# Designing a minibinder for a PRC-barrel protein

A tryptophan on a loop is the landmark of this site on a PRC-barrel domain-containing protein from Bacillaceae. The site also includes aliphatic side chains and a scattering of charges, and the starting design is a helical minibinder of 63 residues. All structures and binding outcomes here come from computation, and none has been measured.

Target sequence: MRTFSVLNGLSVISLTTGEEIGKIIDLLFFETKVKGVMVDKKGWLNRHLFVPIEEIYAIGKDALTIKDVESLLIYDKKKFPFYTLHNGVNHIGGKPLMTAEGETVGLVEDVYFNEKLGNIVGYEVTDGLIADIKEGKQVLKTNSPLTIGEEVLIIDLNC

Starting binder: SLEGLPPKQQEIVLEVSAEVRPKAETATIPELREMVADLAQFRRFAPVLPFVRRKLAEKEAAQ

In silico complex, binder last:
């Protein structure tokens, strides 16, 4: 089990060359599955690359490793129905999470997931204001998918 | 050919390759060298790489 914050900013290293390809800048997911991690690689492409979750060799303290550069795919928001945690129009970070009954749970801060299988197992949430004075972040354990709106995320916990 | 890439990746590679062509026409020698180095990392860009190499060679010869 990992949160995305543990991966964020790690170097992506090719095992074939030992070279850093770039750094992890976001989580990519669809429904209840992490699809991969977005990599910030500078160059002429003006596009991000991503590591599909099945192409991750290992996640260490200081780096995420892949077999070689061919493990990377080109990300295109028009062709992939992926949501993100931090960046872009389809991000969930900082958005209010509400139950299907209309109760606000909190603001999404992070995602808990299984790094080998990619299944999302929960969300880390905060009130974002004063309510967290008592003990900070809360974890909502769930296998339910989010309904992702422009301003609000909905979760049905009664499934 | 795009060597068994997923269909969405094949489409993206073709679109990126089409963007590369006009960029290479106006790029400086250092920019062209970076483009060649970047493209050469990925077999999926093998069809466009010779075009960029030709543009680099043309500009180097004109110095």
């Amino acid at each position: 089990m990992r949160t995305f914050s543990v991966l964020n900013g790690l170097s992506v290293i090719s095992l074939t060359t030992g070279e850093e390809i770039g750094k992890i800048i976001d989580l990519l997911f669809f429904e209840t599955k992490v699809k991969g991690v977005m990599v910030d690689k500078k160059g002429w492409l003006n596009r991000h690359l991503f590591v599909p979750i099945e192409e991750i060799y290992a996640i260490g303290k200081d780096a995420l490793t892949i077999k070689d550069v061919e493990s990377l795919l080109i990300y295109d928001k028009k062709k992939f129905p992926f949501y993100t945690l931090h960046n872009g129009v389809n991000h969930i970070g900082g958005k209010p999470l509400m139950t299907a009954e209309g109760e606000t749970v909190g603001l999404v801060e992070d995602v808990y997931f299984n790094e080998k299988l990619g299944n999302i197992v929960g969300y880390e949430v905060t009130d974002g204001l004063i309510a967290d004075i008592k003990e900070g972040k809360q974890v909502l354990k769930t296998n339910s998918p989010l309904t992702i709106g422009e301003e609000v995320l909905i979760i049905d916990l009664n499934c | 050919s795009l060597e068994g890439l997923p269909p969405k990746q094949q489409e993206i590679v073709l679109e990126v390759s089409a963007e590369v062509r006009p960029k290479a026409e106006t790029a400086t020698i250092p920019e062209l060298r970076e483009m060649v180095a970047d493209l050469a990392q990925f077999r999926r860009f093998a069809p466009v790489l010779p075009f960029v190499r030709r543009k680099l060679a043309e500009k180097e010869a004109a110095q």

The binder's first helix runs past target L73, I74, D76, K79 and F80 toward R47. Its second helix meets the tryptophan, target W44, and the following loop lies against target V69, E70, L72 and I74. Substitutions always refer to the binder, and each round is compared with the current lead, initially the starting design.

## Round 1: F42W + R43K

In the binder loop, F42 rests against target V69 and L72, while R43 touches target E70 and hydrogen-bonds to it through the backbone. Predicted binding is essentially unchanged, so the starting design stays.

The tryptophan reaches further, to target K41 and L49, without evident benefit. Lysine keeps the E70 contacts, as expected for a bond made by the main chain.

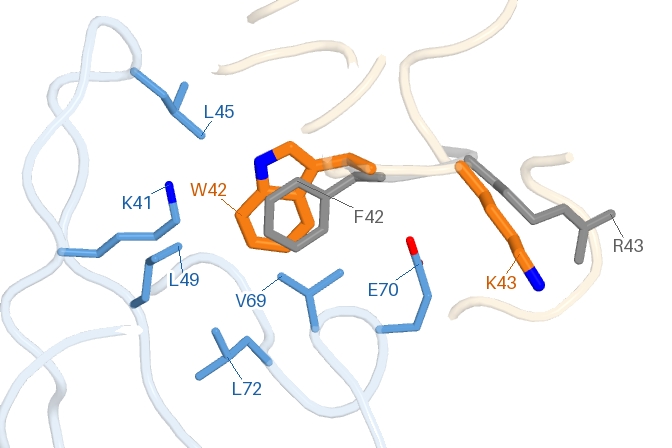
F42W + R43K near target K41, L49, V69, E70 and L72, with old side chains in gray, new ones in orange and target residues in blue. The close-ups each come from a single predicted structure, whose polar contacts are dashed; the discussion ignores those that don't recur across predictions.

## Round 2: S1G + Q41E

Binder S1, at the N-terminus, has no lasting contact with the target, and Q41 in the second helix only grazes target K41, V69 and E70. The pair is predicted to strengthen binding and is carried forward.

Binder E41 forms a salt bridge with target K41, and binder D38 now lies against target L45. Since the glycine makes no steady contact, the new charge pair is the likelier cause, though it is not tested alone.

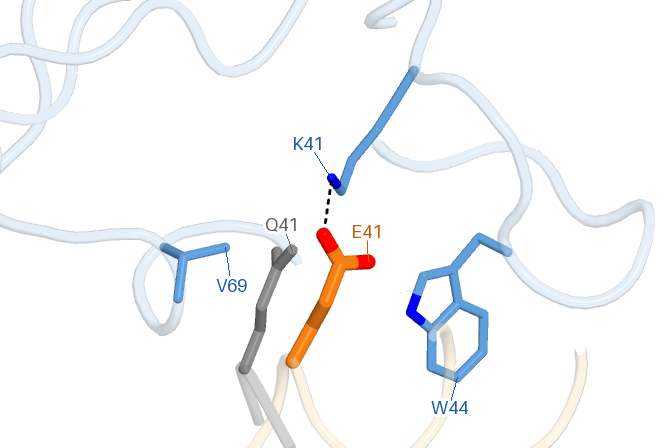
Q41E with target K41, W44 and V69.

## Round 3: P22R + E34A

Neither binder P22 in the first helix nor E34 in the second touches the target consistently. The modelled interaction gets stronger, and both substitutions join the current lead.

The new residues also stay off the interface, so contacts do not explain the gain. Replacing a helical proline and adding a helix-friendly alanine may steady the binder's fold.

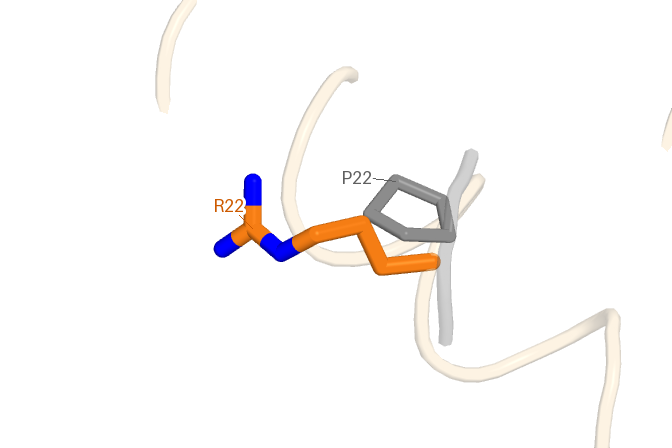
P22R, with no target residue near enough to be drawn.

## Round 4: K8Y + R44M

Binder K8, in the first helix, lies against target K79 and F80 and hydrogen-bonds to the K79 backbone. Binder R44, in the loop, forms a salt bridge with target E70 and hydrogen bonds to the backbone of E70 and L72. This pair is expected to reduce affinity sharply and is dropped.

Tyrosine only brushes its surroundings, while methionine touches target I74 but cannot reproduce arginine's polar bonds. Losing that network is a plausible cause, although the tyrosine may contribute.

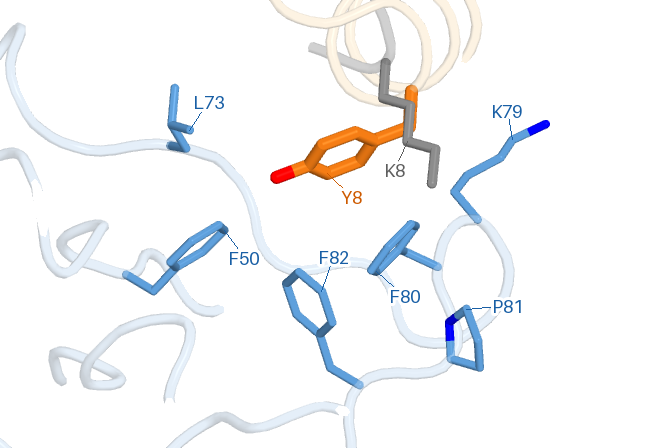
K8Y among target F50, K79, F80 and F82.

## Round 5: K8V + R43T

Binder K8 meets target K79 and F80, and binder R43 meets target E70. The modelled interaction holds about level, leaving the current lead in place.

Valine keeps the nonpolar contacts without the hydrogen bond to K79, which suggests that bond is dispensable. Threonine preserves the backbone bond to E70 and adds another hydrogen bond to it.

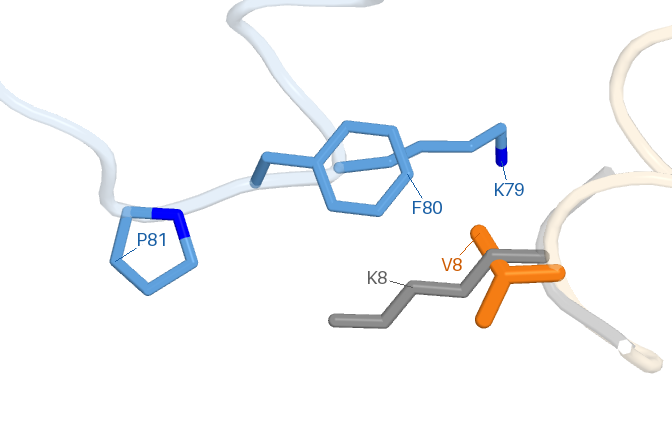
K8V beside target K79, F80 and P81.

## Round 6: Q9K + F42R

Binder Q9, in the first helix, touches target L73 and I74 and hydrogen-bonds to the I74 backbone. In the current lead, F42 sits among target K41, W44, V69 and L72. Together the substitutions are predicted to weaken binding greatly, and they are discarded.

The model cannot place this binder reliably, so no new contacts can be read. Both changes bring positive charge to largely nonpolar patches, and the arginine might also repel target K41.

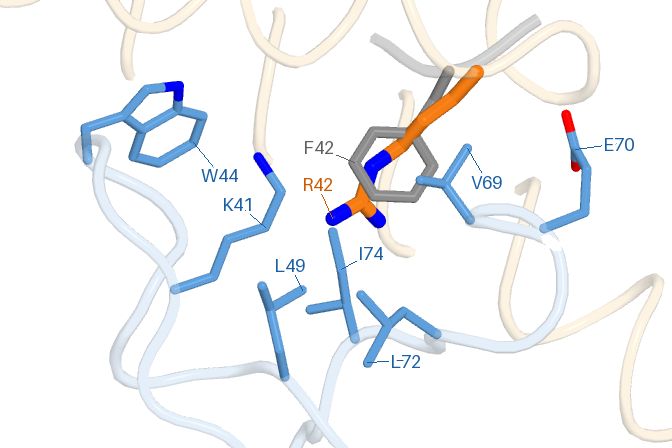
F42R with target K41, W44, V69 and L72.

## Round 7: E11R + E15K

Binder E11 and E15, a turn apart in the first helix, each form a salt bridge with target K79, though E15 also lies near the like-charged target D76. Reversing their charges is expected to reduce affinity, and the current lead stands.

Binder K15 pairs with D76, but R11 now faces the positive K79. The new bridge apparently cannot make up for abandoning that lysine.

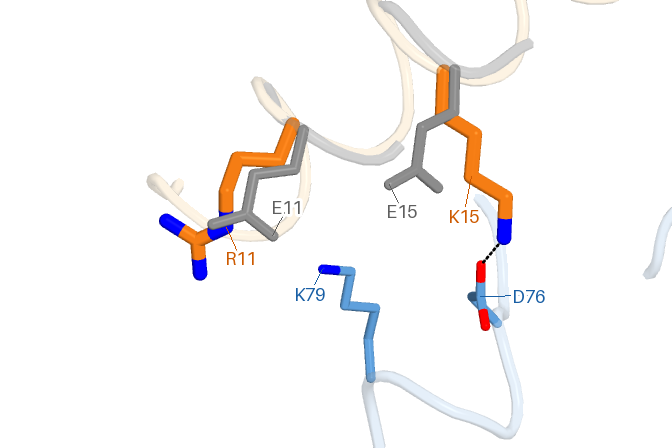
E11R + E15K beside target D76 and K79.

## Round 8: E11D + E41H

Binder E11 and E41 pair with target K79 and K41, respectively. The modelled interaction gets much weaker, so neither change is kept.

The shorter aspartate hardly reaches K79, and histidine touches K41 without a salt bridge. Reach and charge both seem to matter, but their shares cannot be separated.

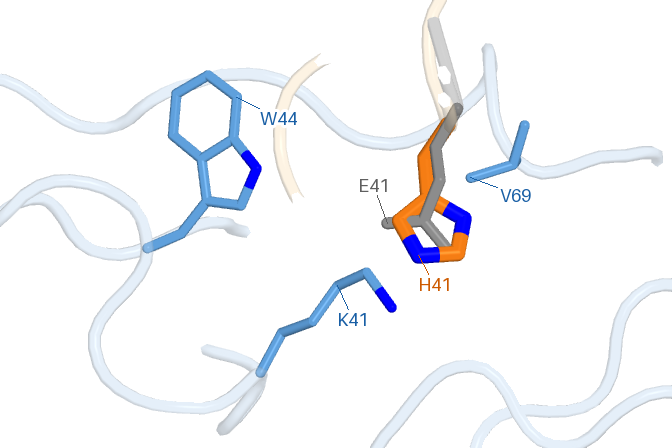
E41H near target K41, W44 and V69.

## Round 9: K8E + I12V

Binder K8 contacts target K79 and F80, and I12, a turn along the helix, nestles among target I74, D76, K79 and F80. Expected affinity barely moves, and the current lead is retained.

Glutamate still lies against K79 and F80, so position 8 evidently needs no positive charge. Valine loses F80, perhaps offset by new contacts such as binder P6 with target L73 and binder V16 with target W44.

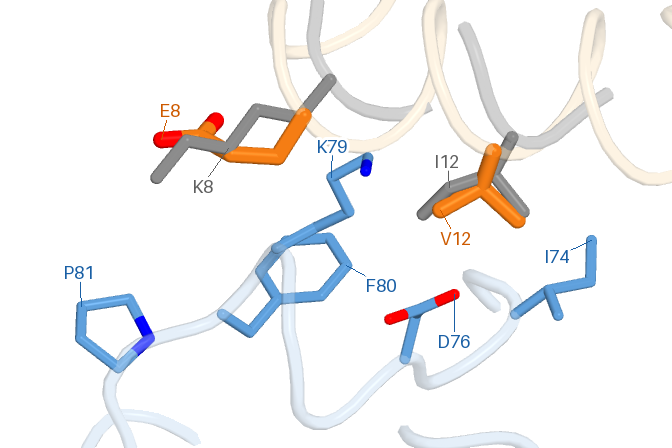
K8E + I12V with target I74, D76, K79 and F80.

## Round 10: Q9L + R43H

Binder Q9 hydrogen-bonds to the backbone of target I74, and binder R43 leans on target E70. A large loss of affinity is predicted, and the pair is set aside.

Leucine touches only target L73, while histidine keeps the backbone bond to E70 but no longer rests against it. Looser contact at both places may be responsible.

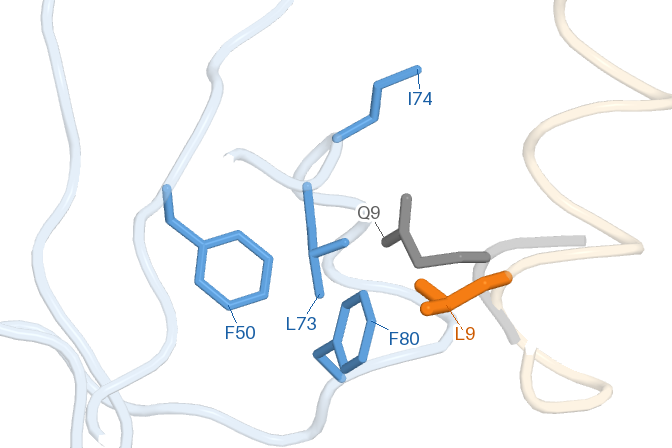
Q9L near target L73, I74 and F80.

## Round 11: V16I + R43K

Binder V16, in the first helix, touches target R47, while binder R43 contacts target E70. Modelled binding is about the same, so the current lead continues.

Isoleucine extends to target I74, and lysine again preserves the E70 contacts. Both positions appear to accept conservative changes.

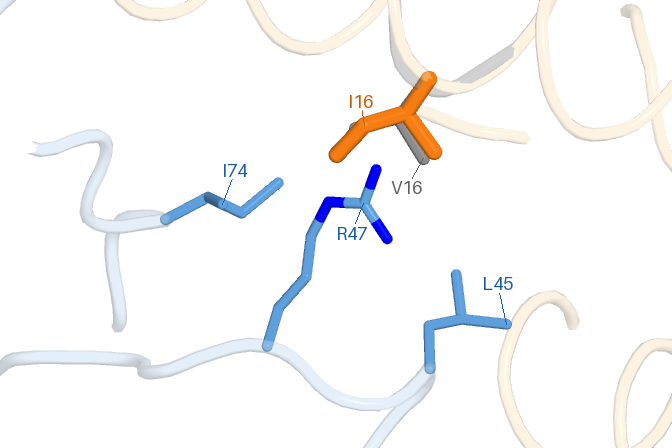
V16I with target L45, R47 and I74.

## Round 12: Q9D + F42M

Binder Q9 engages target L73 and I74, and F42 occupies the patch beside target W44. The pair is predicted to leave binding roughly as it is and is not adopted.

Aspartate touches only L73, so the bond to I74 is not always essential. Methionine retains target W44 and L72, while binder M35 and D38 gain contacts along the tryptophan's loop that may compensate.

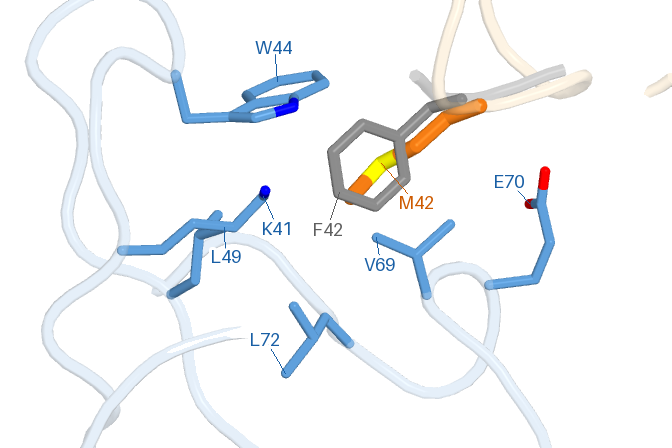
F42M among target K41, W44, V69 and L72.

## Round 13: V13L + F42V

Binder V13, in the first helix, just brushes target I74, whereas F42 spans target K41, W44, V69 and L72. The modelled interaction weakens markedly, and the current lead is kept.

Leucine finds no stable contact. Valine loses K41 and L72, and binder R44 loses its hydrogen bond to the target E70 backbone. A short, branched side chain may underfill the patch and unsettle the loop, though V13L could share the blame.

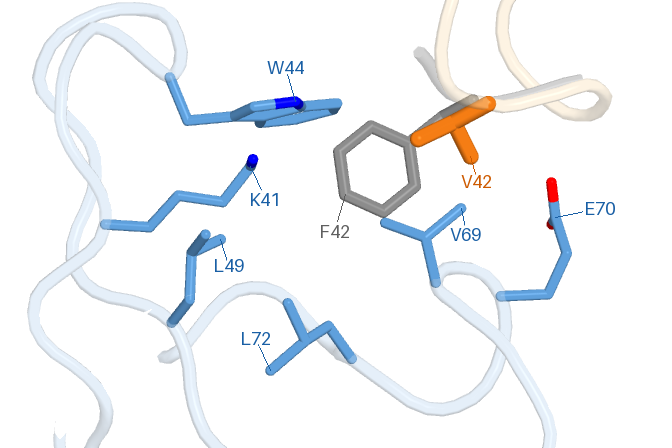
F42V with target K41, W44, V69 and L72.

## Round 14: K8Y + E11P

Binder K8 and E11 both engage target K79, through a hydrogen bond and a salt bridge. These substitutions are predicted to weaken binding and go no further.

Tyrosine rests only on target F80, and proline scarcely touches K79. Besides removing the charge pair, proline may distort the first helix.

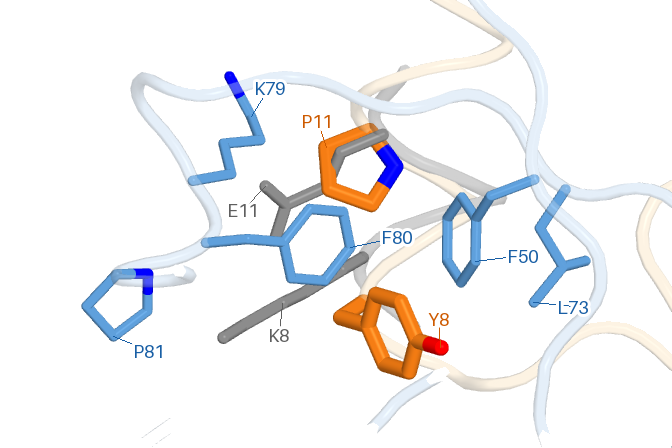
K8Y + E11P near target L73, K79 and F80.

## Round 15: E19P + E41F

Binder E19, in the first helix, forms a salt bridge with target R47, as binder E41 does with target K41. Expected affinity falls steeply, and the current lead remains.

No dependable bound arrangement emerges. Removing both acids while putting proline into a helix offers several possible causes.

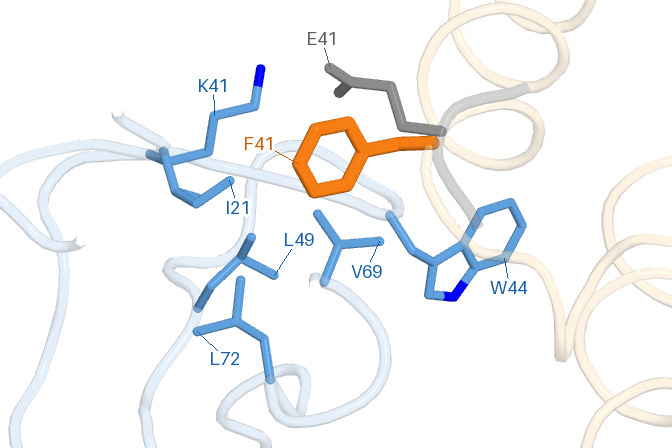
E41F with target K41, W44, L49 and V69.

## Round 16: K8R + E19K

Binder K8 contacts target K79 and F80, and binder E19 pairs with target R47. The modelled interaction gets weaker, so the pair is rejected.

Arginine keeps only F80, and binder K19 places a positive charge next to R47. Turning attraction into repulsion probably contributes, alongside the lost K79 contact.

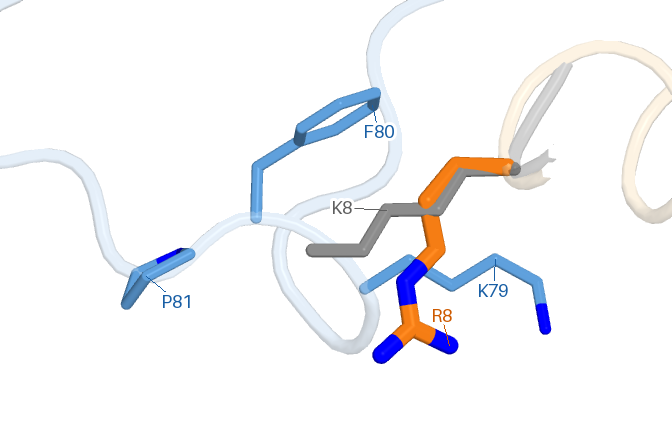
K8R beside target K79, F80 and P81.

## Round 17: Q9T + D38E

Binder Q9 meets target L73 and I74, while D38 in the second helix lies against and hydrogen-bonds with target W44 and L45. The changes are expected to reduce affinity and are not retained.

Glutamate reproduces the contacts of D38, but threonine barely reaches L73. That points toward position 9, although aspartate's tolerance there means the lost I74 bond cannot be the whole explanation.

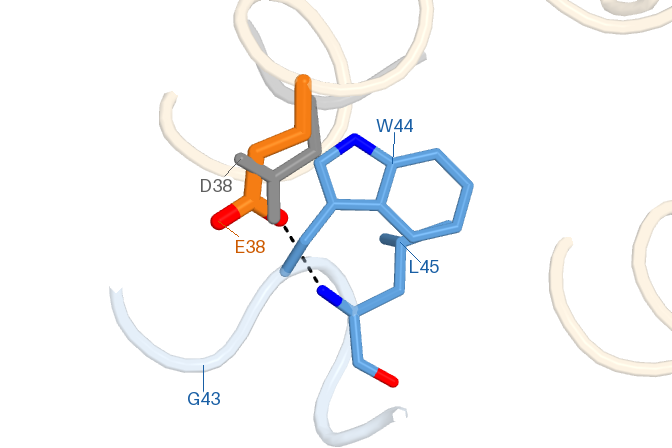
D38E with target G43, W44 and L45.

## Round 18: E41D + F42W

Binder E41 pairs with target K41, and the neighbouring F42 touches target K41, W44, V69 and L72. Weaker binding is predicted, and the current lead holds.

Aspartate loses the salt bridge, while tryptophan keeps the phenylalanine's contacts and adds target L49. Because F42W was tolerated in round 1, the shortened acid is the likelier cause.

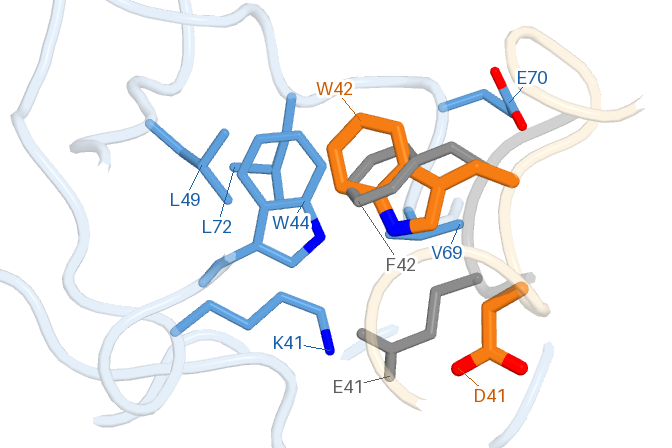
E41D + F42W with target K41, W44, L49, V69 and L72.

## The resulting design

The best design overall comes from round 3 and carries S1G + P22R + E34A + Q41E. It is predicted to bind far more strongly than the start, with a confidently modelled interface.

Final binder: GLEGLPPKQQEIVLEVSAEVRRKAETATIPELRAMVADLAEFRRFAPVLPFVRRKLAEKEAAQ

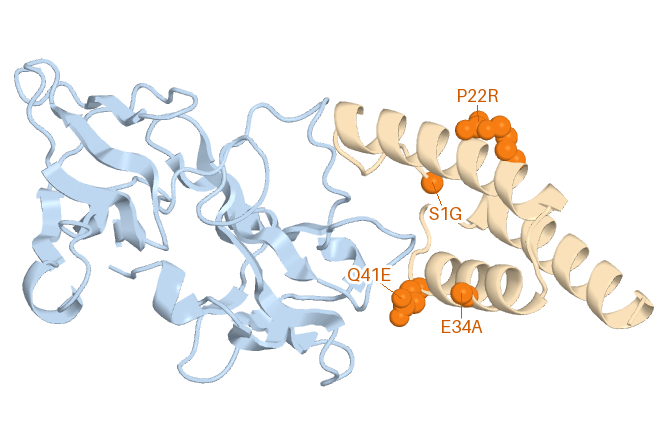
The final complex, with the target in pale blue, the binder in pale orange and side chains that differ from the start as orange spheres.

## What this target wants

The predictions favor acids facing the target's basic residues: binder E11 and E15 at K79, E19 at R47, and E41 at K41. At positions 11 and 41, glutamate appears to have the reach that aspartate lacks. Binder R44 supplies the opposite charge for target E70 and bonds to the nearby backbone.

They also favor a sizeable nonpolar side chain at binder 42, where phenylalanine, tryptophan and methionine can all serve. The lead's other close contacts come from binder I12 and F45 at target I74, and binder D38 at target W44 and L45. Glutamine is the safest choice at binder 9, while position 8 accepts valine or glutamate and position 43 accepts lysine or threonine.

Designs fare worse in the model with positive charges facing target K79 or R47, prolines introduced into the first helix, arginine or valine at binder 42, or tyrosine at binder 8. Each of these comes from paired substitutions, so the evidence against any single residue is an inference.